# Fitting an antibody to the Neisseria DUF4265 domain-containing protein

This site, formed mostly by strands, mixes acidic side chains with aromatic and aliphatic ones. A binder must cover the greasy patches while leaving neighbouring charges access to water or a partner. Here the binder is an antibody Fv.

Target: MKSKLTVVYYDLESNIAEEILSGNIMPDGNFLIQEIPLFAPNLALNDIVAIEREDKMLFFDHLIKASGNTTINIVVLDHFPKDLLAAIEEHSGKIRKNGENYLSVNFPPKKYNSDLKGILNRYEEANILSYREACLGFS

Starting design: VH: QVQLVQSGAEVKKPGSSVKVSCKASGYTFNKSGINWVRQAPGQGLEWMGWILLRYRRAYYNPKFKGRVTITADKSTSTAYMELSSLRSEDTAVYYCARRENNLEEYYWGQGTTVTVSS VL: DIVMTQSPDSLAVSLGERATINCRSSQSVSAFGNIYLVEWYQQKPGQPPKLLIYKASSRASGVPDRFSGSGSGTDFTLTISSLQAEDVAVYYCFHLYVFNNTFGGGTKVEIK

Structure prediction before any mutation:
Amino acid sequence: MKSKLTVVYYDLESNIAEEILSGNIMPDGNFLIQEIPLFAPNLALNDIVAIEREDKMLFFDHLIKASGNTTINIVVLDHFPKDLLAAIEEHSGKIRKNGENYLSVNFPPKKYNSDLKGILNRYEEANILSYREACLGFS
Amino acid sequence: QVQLVQSGAEVKKPGSSVKVSCKASGYTFNKSGINWVRQAPGQGLEWMGWILLRYRRAYYNPKFKGRVTITADKSTSTAYMELSSLRSEDTAVYYCARRENNLEEYYWGQGTTVTVSS
Amino acid sequence: DIVMTQSPDSLAVSLGERATINCRSSQSVSAFGNIYLVEWYQQKPGQPPKLLIYKASSRASGVPDRFSGSGSGTDFTLTISSLQAEDVAVYYCFHLYVFNNTFGGGTKVEIK
């Protein structure tokens, strides 16, 4: 059954924030996440999670089964590098944008590796972008 | 000006329950939360749980193992903390605290002394 | 679950001298890059706590410049650069987490 999951987290200013993720309620009552998380930490596309129902809403409770996908969050400080885009595509990355300067990237299991991390580190050290490994999948 | 006013002191017997209220005044904090913190005599601070007011969704310190219930009534701007199966080690001052977003101070209630004795 | 361990348990410092309080988390508490959701509270006898520092190093509104926070990963420090009489209190570190906020054990600061 298609539904929406609410994830409560603290943002980078220590404020209470919420993210809504699309997915499906599974026959066992768990929730399959079918959207790349933008902000919620420690979650990835296709994760299976336990939920609690409150006032017609579904709230994230805890991880049941990791998909093995990796979620990388990127804040663009100057520009989005062309070789980084090429590397993301080469590693089967899927991009979900939020505005001009924020994106979340899903990598399938074993696709997020030291080569890609090296590229991200170099641009972060040069103040071109800032990034977070929001959820590390299977290597 | 934001204020948190808690209910008065209580003396309770072991095995009973206590329900402490925390009324917010000043303005509405629909995107904020009310935390509950206690402090036993001569001891440190202990976080008990919080409620996200927008959804009336509570989160609890696992240490209390279902003995604590946190609720809120939006129409009266009042949060409640109920602690059941009271023991002598639950003797403490119980605080509510409202966490403000960004530009506001973090406000604490005056505290409610709960004494558990036979 | 994350445990916040403070040291020392108590500290005696002469007026105008530096006080240093340490807090260690049982696991890394990075939120994003160099941002850590670690806070410091001051509590004077008979009073509720007061927020001093948030995000490990940002002073809350109205907090004097002599209070500073630093640290990363698992190790965090509150520094009072020149202790004043009104700074006699117990200080607590605090980890901000939706499912289980956690206080450190506290550090009592006294005038020597």

Numbering is sequential along each chain. Antibody residues are labelled heavy or light, and unlabelled residues are the target's. All structures and outcomes are computed, with no experiment behind them. Each variant is built on, and compared with, the best design so far.

## Heavy Arg57 to Tyr, heavy Asn102 to His

Q: How do aromatic rings fare in CDR-H2 and CDR-H3?

A: The variant is predicted to bind far more weakly. Heavy Tyr57 still rests against Glu52 and Phe59 and adds hydrogen bonds to Asp61 and the Phe60 backbone, but the salt bridge to Glu52 disappears. Heavy His102 loses asparagine's hydrogen bonds to Asn15. Either loss could be responsible.

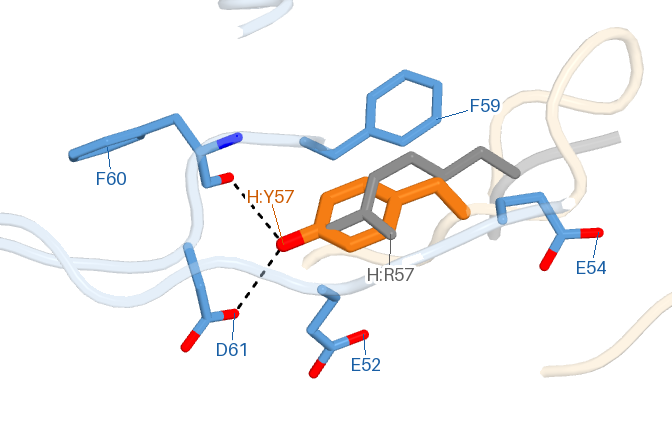
Heavy Arg57 to Tyr near Glu52, Phe59 and Asp61, with the old side chain gray, the new orange and target residues blue. Each close-up shows one of several predicted models, with close polar atoms joined by dashes; only those that persist from model to model count as bonds in the text.

## Heavy Arg57 to Asn, heavy Asn102 to Phe, light Tyr97 to Leu

Q: What if those positions change differently, along with CDR-L3?

A: This ranks far worse. No reliable pose emerges, so new contacts cannot be read. The mutations remove the charge facing Glu52 and the amide facing Asn15, but their effects cannot be separated from that of light Leu97.

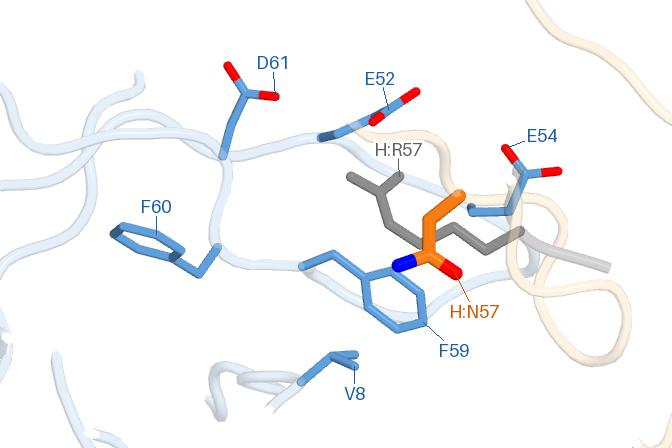
Heavy Arg57 to Asn near Glu52, Glu54 and Phe59.

## Light Ser30 to Lys

Q: What does a positive charge do in CDR-L1?

A: It is predicted to impair binding. Neither residue holds a steady target contact. Elsewhere, heavy Arg57 gains a salt bridge to Asp61 and heavy Asn101 a hydrogen bond to the Ile16 backbone, so the contacts leave the decline unexplained.

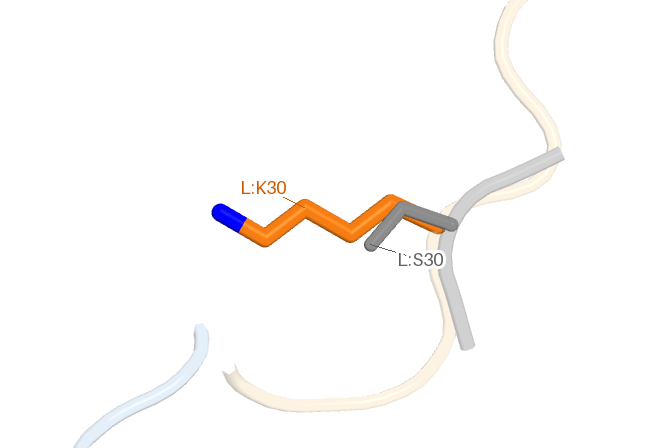
Light Ser30 to Lys, with no target residue close enough to draw.

## Light Tyr97 to Ile

Q: How does a branched hydrocarbon compare with this CDR-L3 ring?

A: A much weaker binder is expected. Tyrosine only grazes Tyr10, yet with isoleucine the complex cannot be placed with confidence. The position may matter through loop conformation.

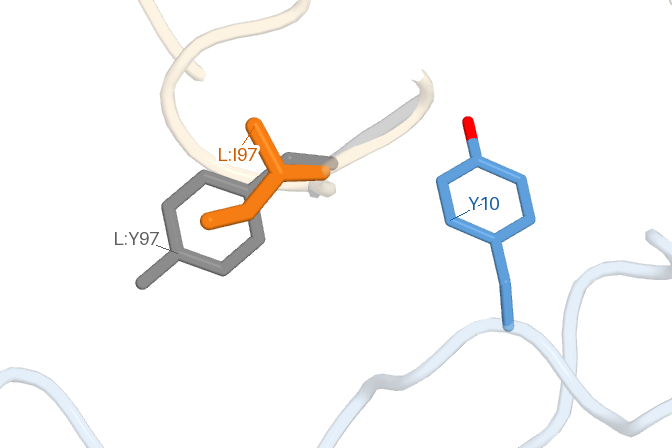
Light Tyr97 to Ile near Tyr10, with the variant laid onto the earlier design's pose.

## Heavy Arg99 to Tyr, light Ile35 to Trp

Q: What follows from large rings in CDR-H3 and CDR-L1?

A: The variant ranks far worse and has no dependable pose. Heavy Arg99 had hydrogen-bonded to the Ser14 backbone, and light Ile35 had packed against Leu12. Losing the former or crowding the latter could account for this.

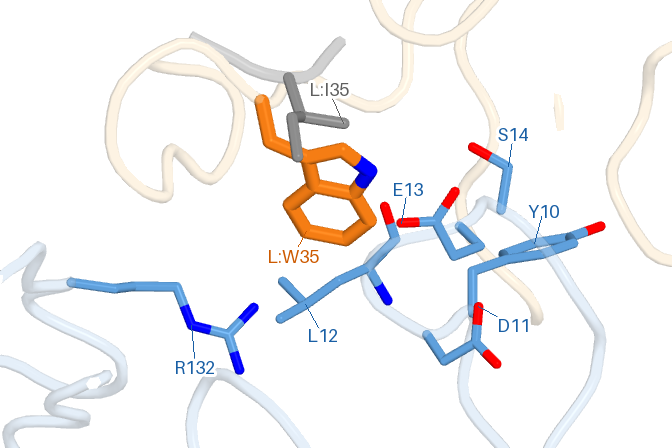
Light Ile35 to Trp near Leu12, Glu13 and Ser14.

## Light Phe32 to Leu, light Leu96 to Ala

Q: What happens when side chains shrink in CDR-L1 and CDR-L3?

A: Binding is predicted to be far weaker. Light Leu32 keeps Leu12, Asn73 and Val75 and reaches Tyr102, but loses Ser130, Tyr131 and Arg132. Light Ala96 keeps Tyr10 and loses Ser14, while heavy Trp50 and heavy Tyr59 leave Val8. Thinner packing is a plausible cause.

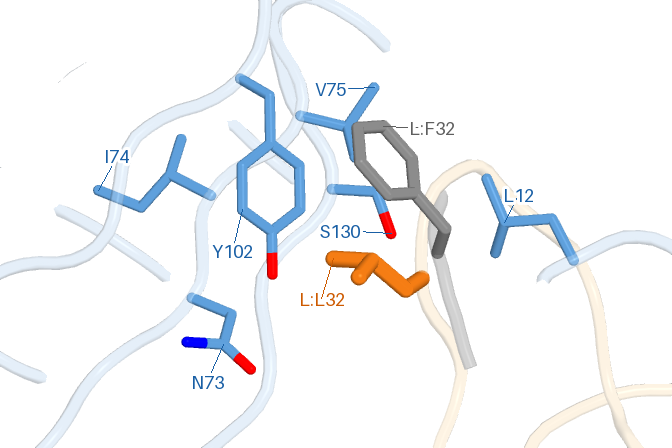
Light Phe32 to Leu near Leu12, Val75 and Tyr102, with the old binder laid onto the new pose.

## Heavy Asn101 to Asp, light Tyr97 to Arg

Q: How do an acid in CDR-H3 and a base in CDR-L3 fare?

A: Together they rank worse. Heavy Asp101 largely gives up asparagine's packing on Asn15, and heavy Trp50 loses Val8. Light Arg97, like tyrosine, hardly meets Tyr10. Neither mutation can be blamed individually.

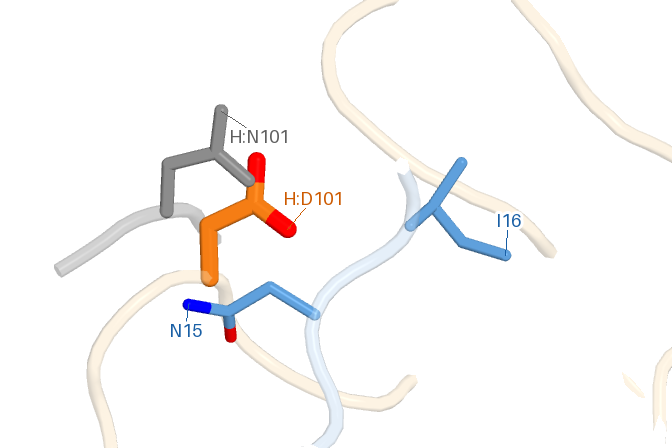
Heavy Asn101 to Asp near Asn15 and Ile16.

## Light Tyr97 to Asp

Q: What does a short acid do at this CDR-L3 position?

A: It is predicted to improve binding and is carried forward. The contacts do not show why: aspartate only brushes Tyr10, and heavy Trp50 and heavy Tyr59 lose Val8. Given the isoleucine result, removing the ring is not enough, and aspartate may favor a useful loop shape.

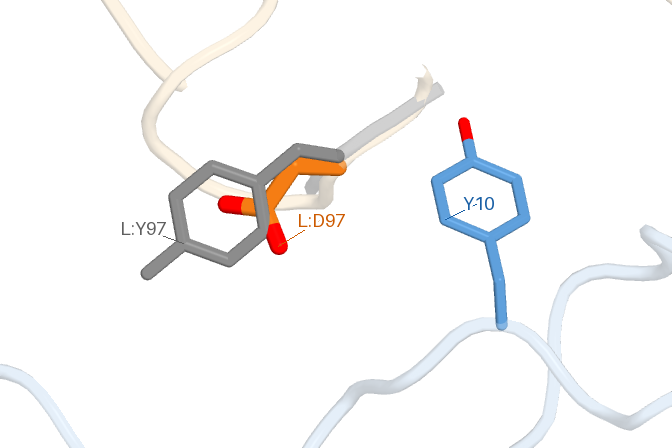
Light Tyr97 to Asp near Tyr10.

## Heavy Ser32 to Trp, light Val98 to Leu

Q: What does extra bulk do in CDR-H1 and CDR-L3?

A: The variant is expected to be a far weaker binder. Heavy position 32 makes no steady contact either way, and light Leu98 covers Val8, Tyr9 and Tyr10 as valine did. Heavy Arg57 trades Glu54 for Asp61, and light Phe99 loses Asp61. These shifts hardly explain so large a drop.

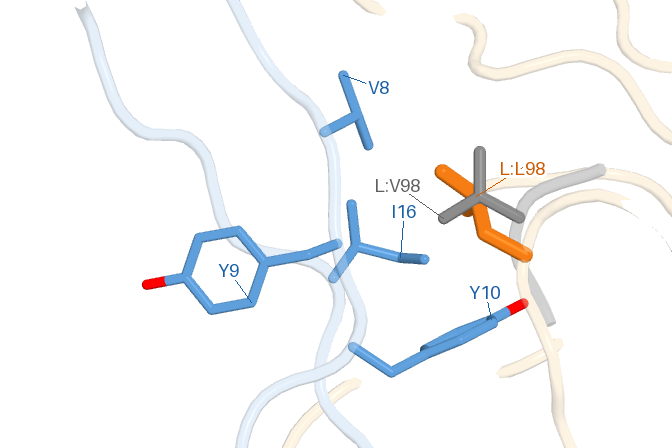
Light Val98 to Leu near Val8, Tyr9 and Tyr10.

## Light Leu96 to Tyr

Q: How does a hydroxyl-bearing ring fare here in CDR-L3?

A: Weaker binding is predicted. Tyrosine keeps the packing on Tyr10 and adds a hydrogen bond to Ser14, but light Lys55 stops packing against Glu13. The new bond may not repay the cost of accommodating the ring.

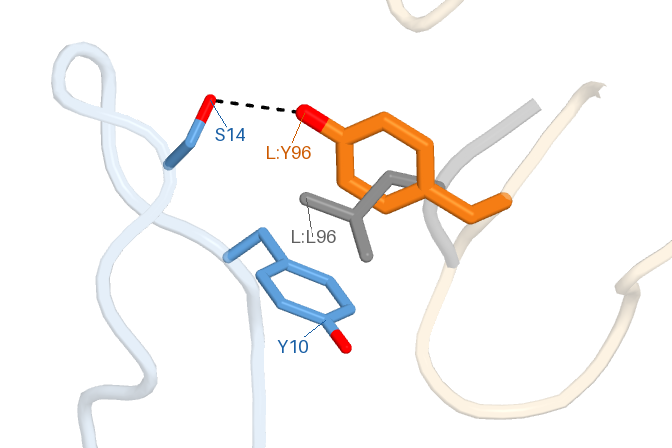
Light Leu96 to Tyr near Tyr10 and Ser14.

## Heavy Tyr55 to His, heavy Arg57 to Lys, light Phe32 to Leu

Q: What comes of smaller, related side chains in CDR-H2 and CDR-L1?

A: The variant is predicted to bind more tightly, and all three mutations are kept. Heavy His55 preserves the hydrogen bond to Glu18 and the packing on Met57 and Phe59. Heavy Lys57 retains the Glu52 salt bridge, while only packing against Glu54, which arginine had also bridged. Light Leu32 holds Leu12 and Arg132. Heavy Trp50 regains Val8, though heavy Arg54 loses its bridge to Glu18.

No single mutation earns the credit. Still, light Leu32 is evidently tolerated here, so its earlier showing may reflect light Ala96 or the different background.

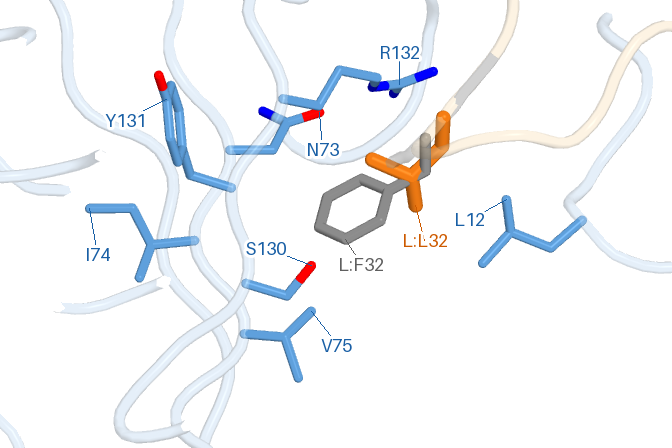
Light Phe32 to Leu near Leu12, Val75 and Arg132.

## Heavy Arg54 to Lys, light Gly33 to Leu

Q: What if CDR-H2 swaps one base for another while CDR-L1 gains a side chain?

A: This ranks better and becomes the best design so far. Heavy Lys54 forms a salt bridge with Glu18, which arginine was scarcely reaching. Where glycine made no steady contact, light Leu33 packs on Val75 and hydrogen-bonds to Ser130 through its backbone. Heavy His55 also engages Asp55, and light Ser30 meets Arg132. Both charge pairing and hydrophobic burial may contribute.

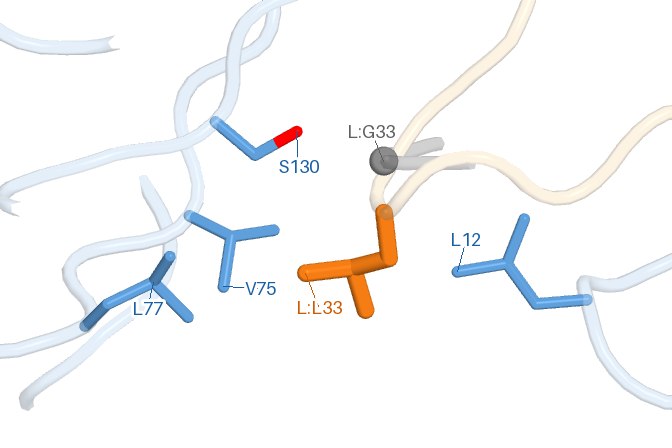
Light Gly33 to Leu near Val75, Leu77 and Ser130, with the old binder laid onto the new pose.

## Heavy Tyr59 to Trp, light Ala31 to Ser, light Leu32 to Ile

Q: How do conservative swaps in CDR-H2 and CDR-L1 fare?

A: Predicted binding is about the same, and they are not kept. Heavy Trp59 covers Val8 as tyrosine did, light Ser31 remains marginal to Tyr131 and Arg132, and light Ile32 adds Asn73 to leucine's contacts.

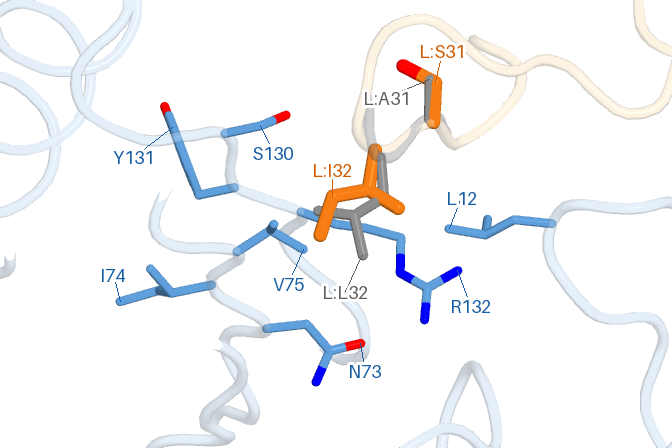
Light Leu32 to Ile and light Ala31 to Ser near Leu12, Val75, Tyr131 and Arg132.

## Heavy Arg56 to Lys, heavy Asn101 to His, heavy Glu104 to Leu

Q: What do these CDR-H2 and CDR-H3 mutations do together?

A: The ranking is essentially unchanged, so none is adopted. Heavy Lys56 stays at the fringe of Glu54, heavy His101 packs on Asn15 like asparagine, and heavy position 104 still lacks a steady contact.

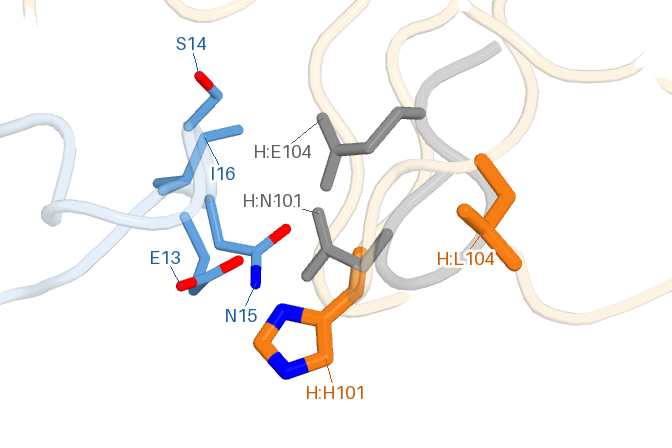
Heavy Asn101 to His and heavy Glu104 to Leu near Ser14, Asn15 and Ile16.

## Heavy Arg56 to Asn, light Phe99 to Tyr

Q: What if CDR-H2 loses a charge and CDR-L3 gains a hydroxyl?

A: Similar binding is expected, and the best design so far stands. Heavy position 56 remains peripheral to Glu54. Light Tyr99 keeps Phe60 and hydrogen-bonds to the Val8 backbone, while heavy His55 loses its packing on Asp55. The changes may offset each other.

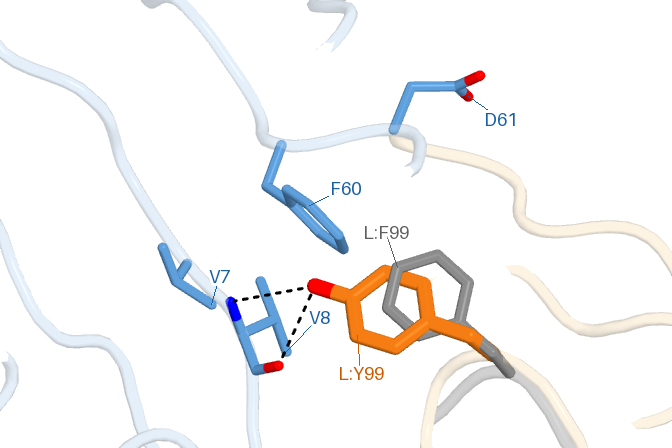
Light Phe99 to Tyr near Val8 and Phe60.

## Heavy Asn101 to Glu

Q: How does a longer acid fare in CDR-H3?

A: It ranks about the same and is not kept. Glutamate packs on Asn15 as asparagine does, suggesting that negative charge itself is acceptable here.

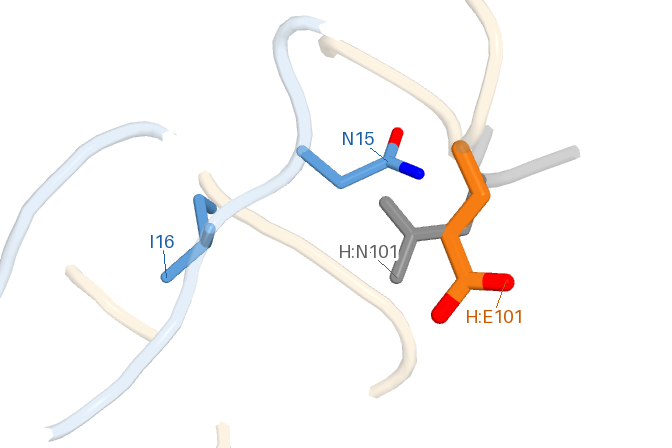
Heavy Asn101 to Glu near Asn15 and Ile16.

## The resulting design

The overall best carries heavy Lys54, His55 and Lys57 with light Leu32, Leu33 and Asp97. It is predicted to bind far more tightly than the start, with a confidently modelled interface.

Final design: VH: QVQLVQSGAEVKKPGSSVKVSCKASGYTFNKSGINWVRQAPGQGLEWMGWILLKHRKAYYNPKFKGRVTITADKSTSTAYMELSSLRSEDTAVYYCARRENNLEEYYWGQGTTVTVSS VL: DIVMTQSPDSLAVSLGERATINCRSSQSVSALLNIYLVEWYQQKPGQPPKLLIYKASSRASGVPDRFSGSGSGTDFTLTISSLQAEDVAVYYCFHLDVFNNTFGGGTKVEIK

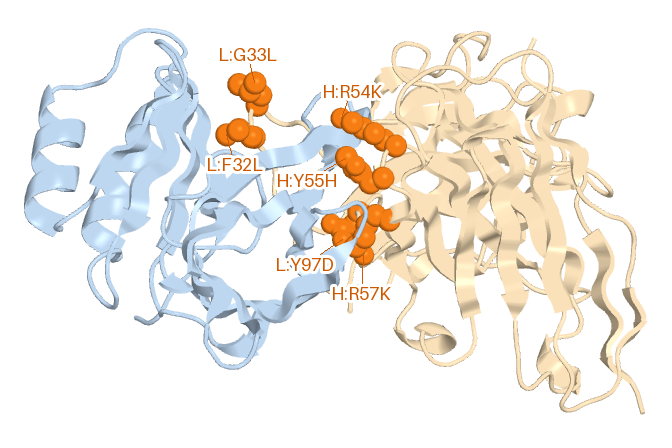
The final complex, with the target pale blue, the binder pale orange and side chains that differ from the start as orange spheres.

## What this target wants

The predictions favor positive and hydrogen-bonding side chains along the acidic patch: heavy Lys54 and heavy His55 at Glu18, heavy Lys57 at Glu52, and light Lys55 at Glu13.

They also favor hydrophobic cover. Heavy Trp50, Leu52 and an aromatic at heavy 59 lie over Val8. Light Leu96 and Val98 meet Tyr10, and a ring at light 99 meets Phe60. Aliphatic residues at light 32, 33 and 35 cover the patch around Leu12 and Val75.

Aspartate is preferred at light 97 despite minimal contact, while heavy 56 and 101 allow some variety. The predictions argue against light Lys30, Ile97 and Tyr96. Less certainly, because these changes came in combinations, they discourage removing the charge at heavy 57, replacing heavy Arg99 or Asn102, shrinking light 96, or enlarging heavy 32, light 35 or light 98. An added hydrogen bond is no guarantee of tighter predicted binding.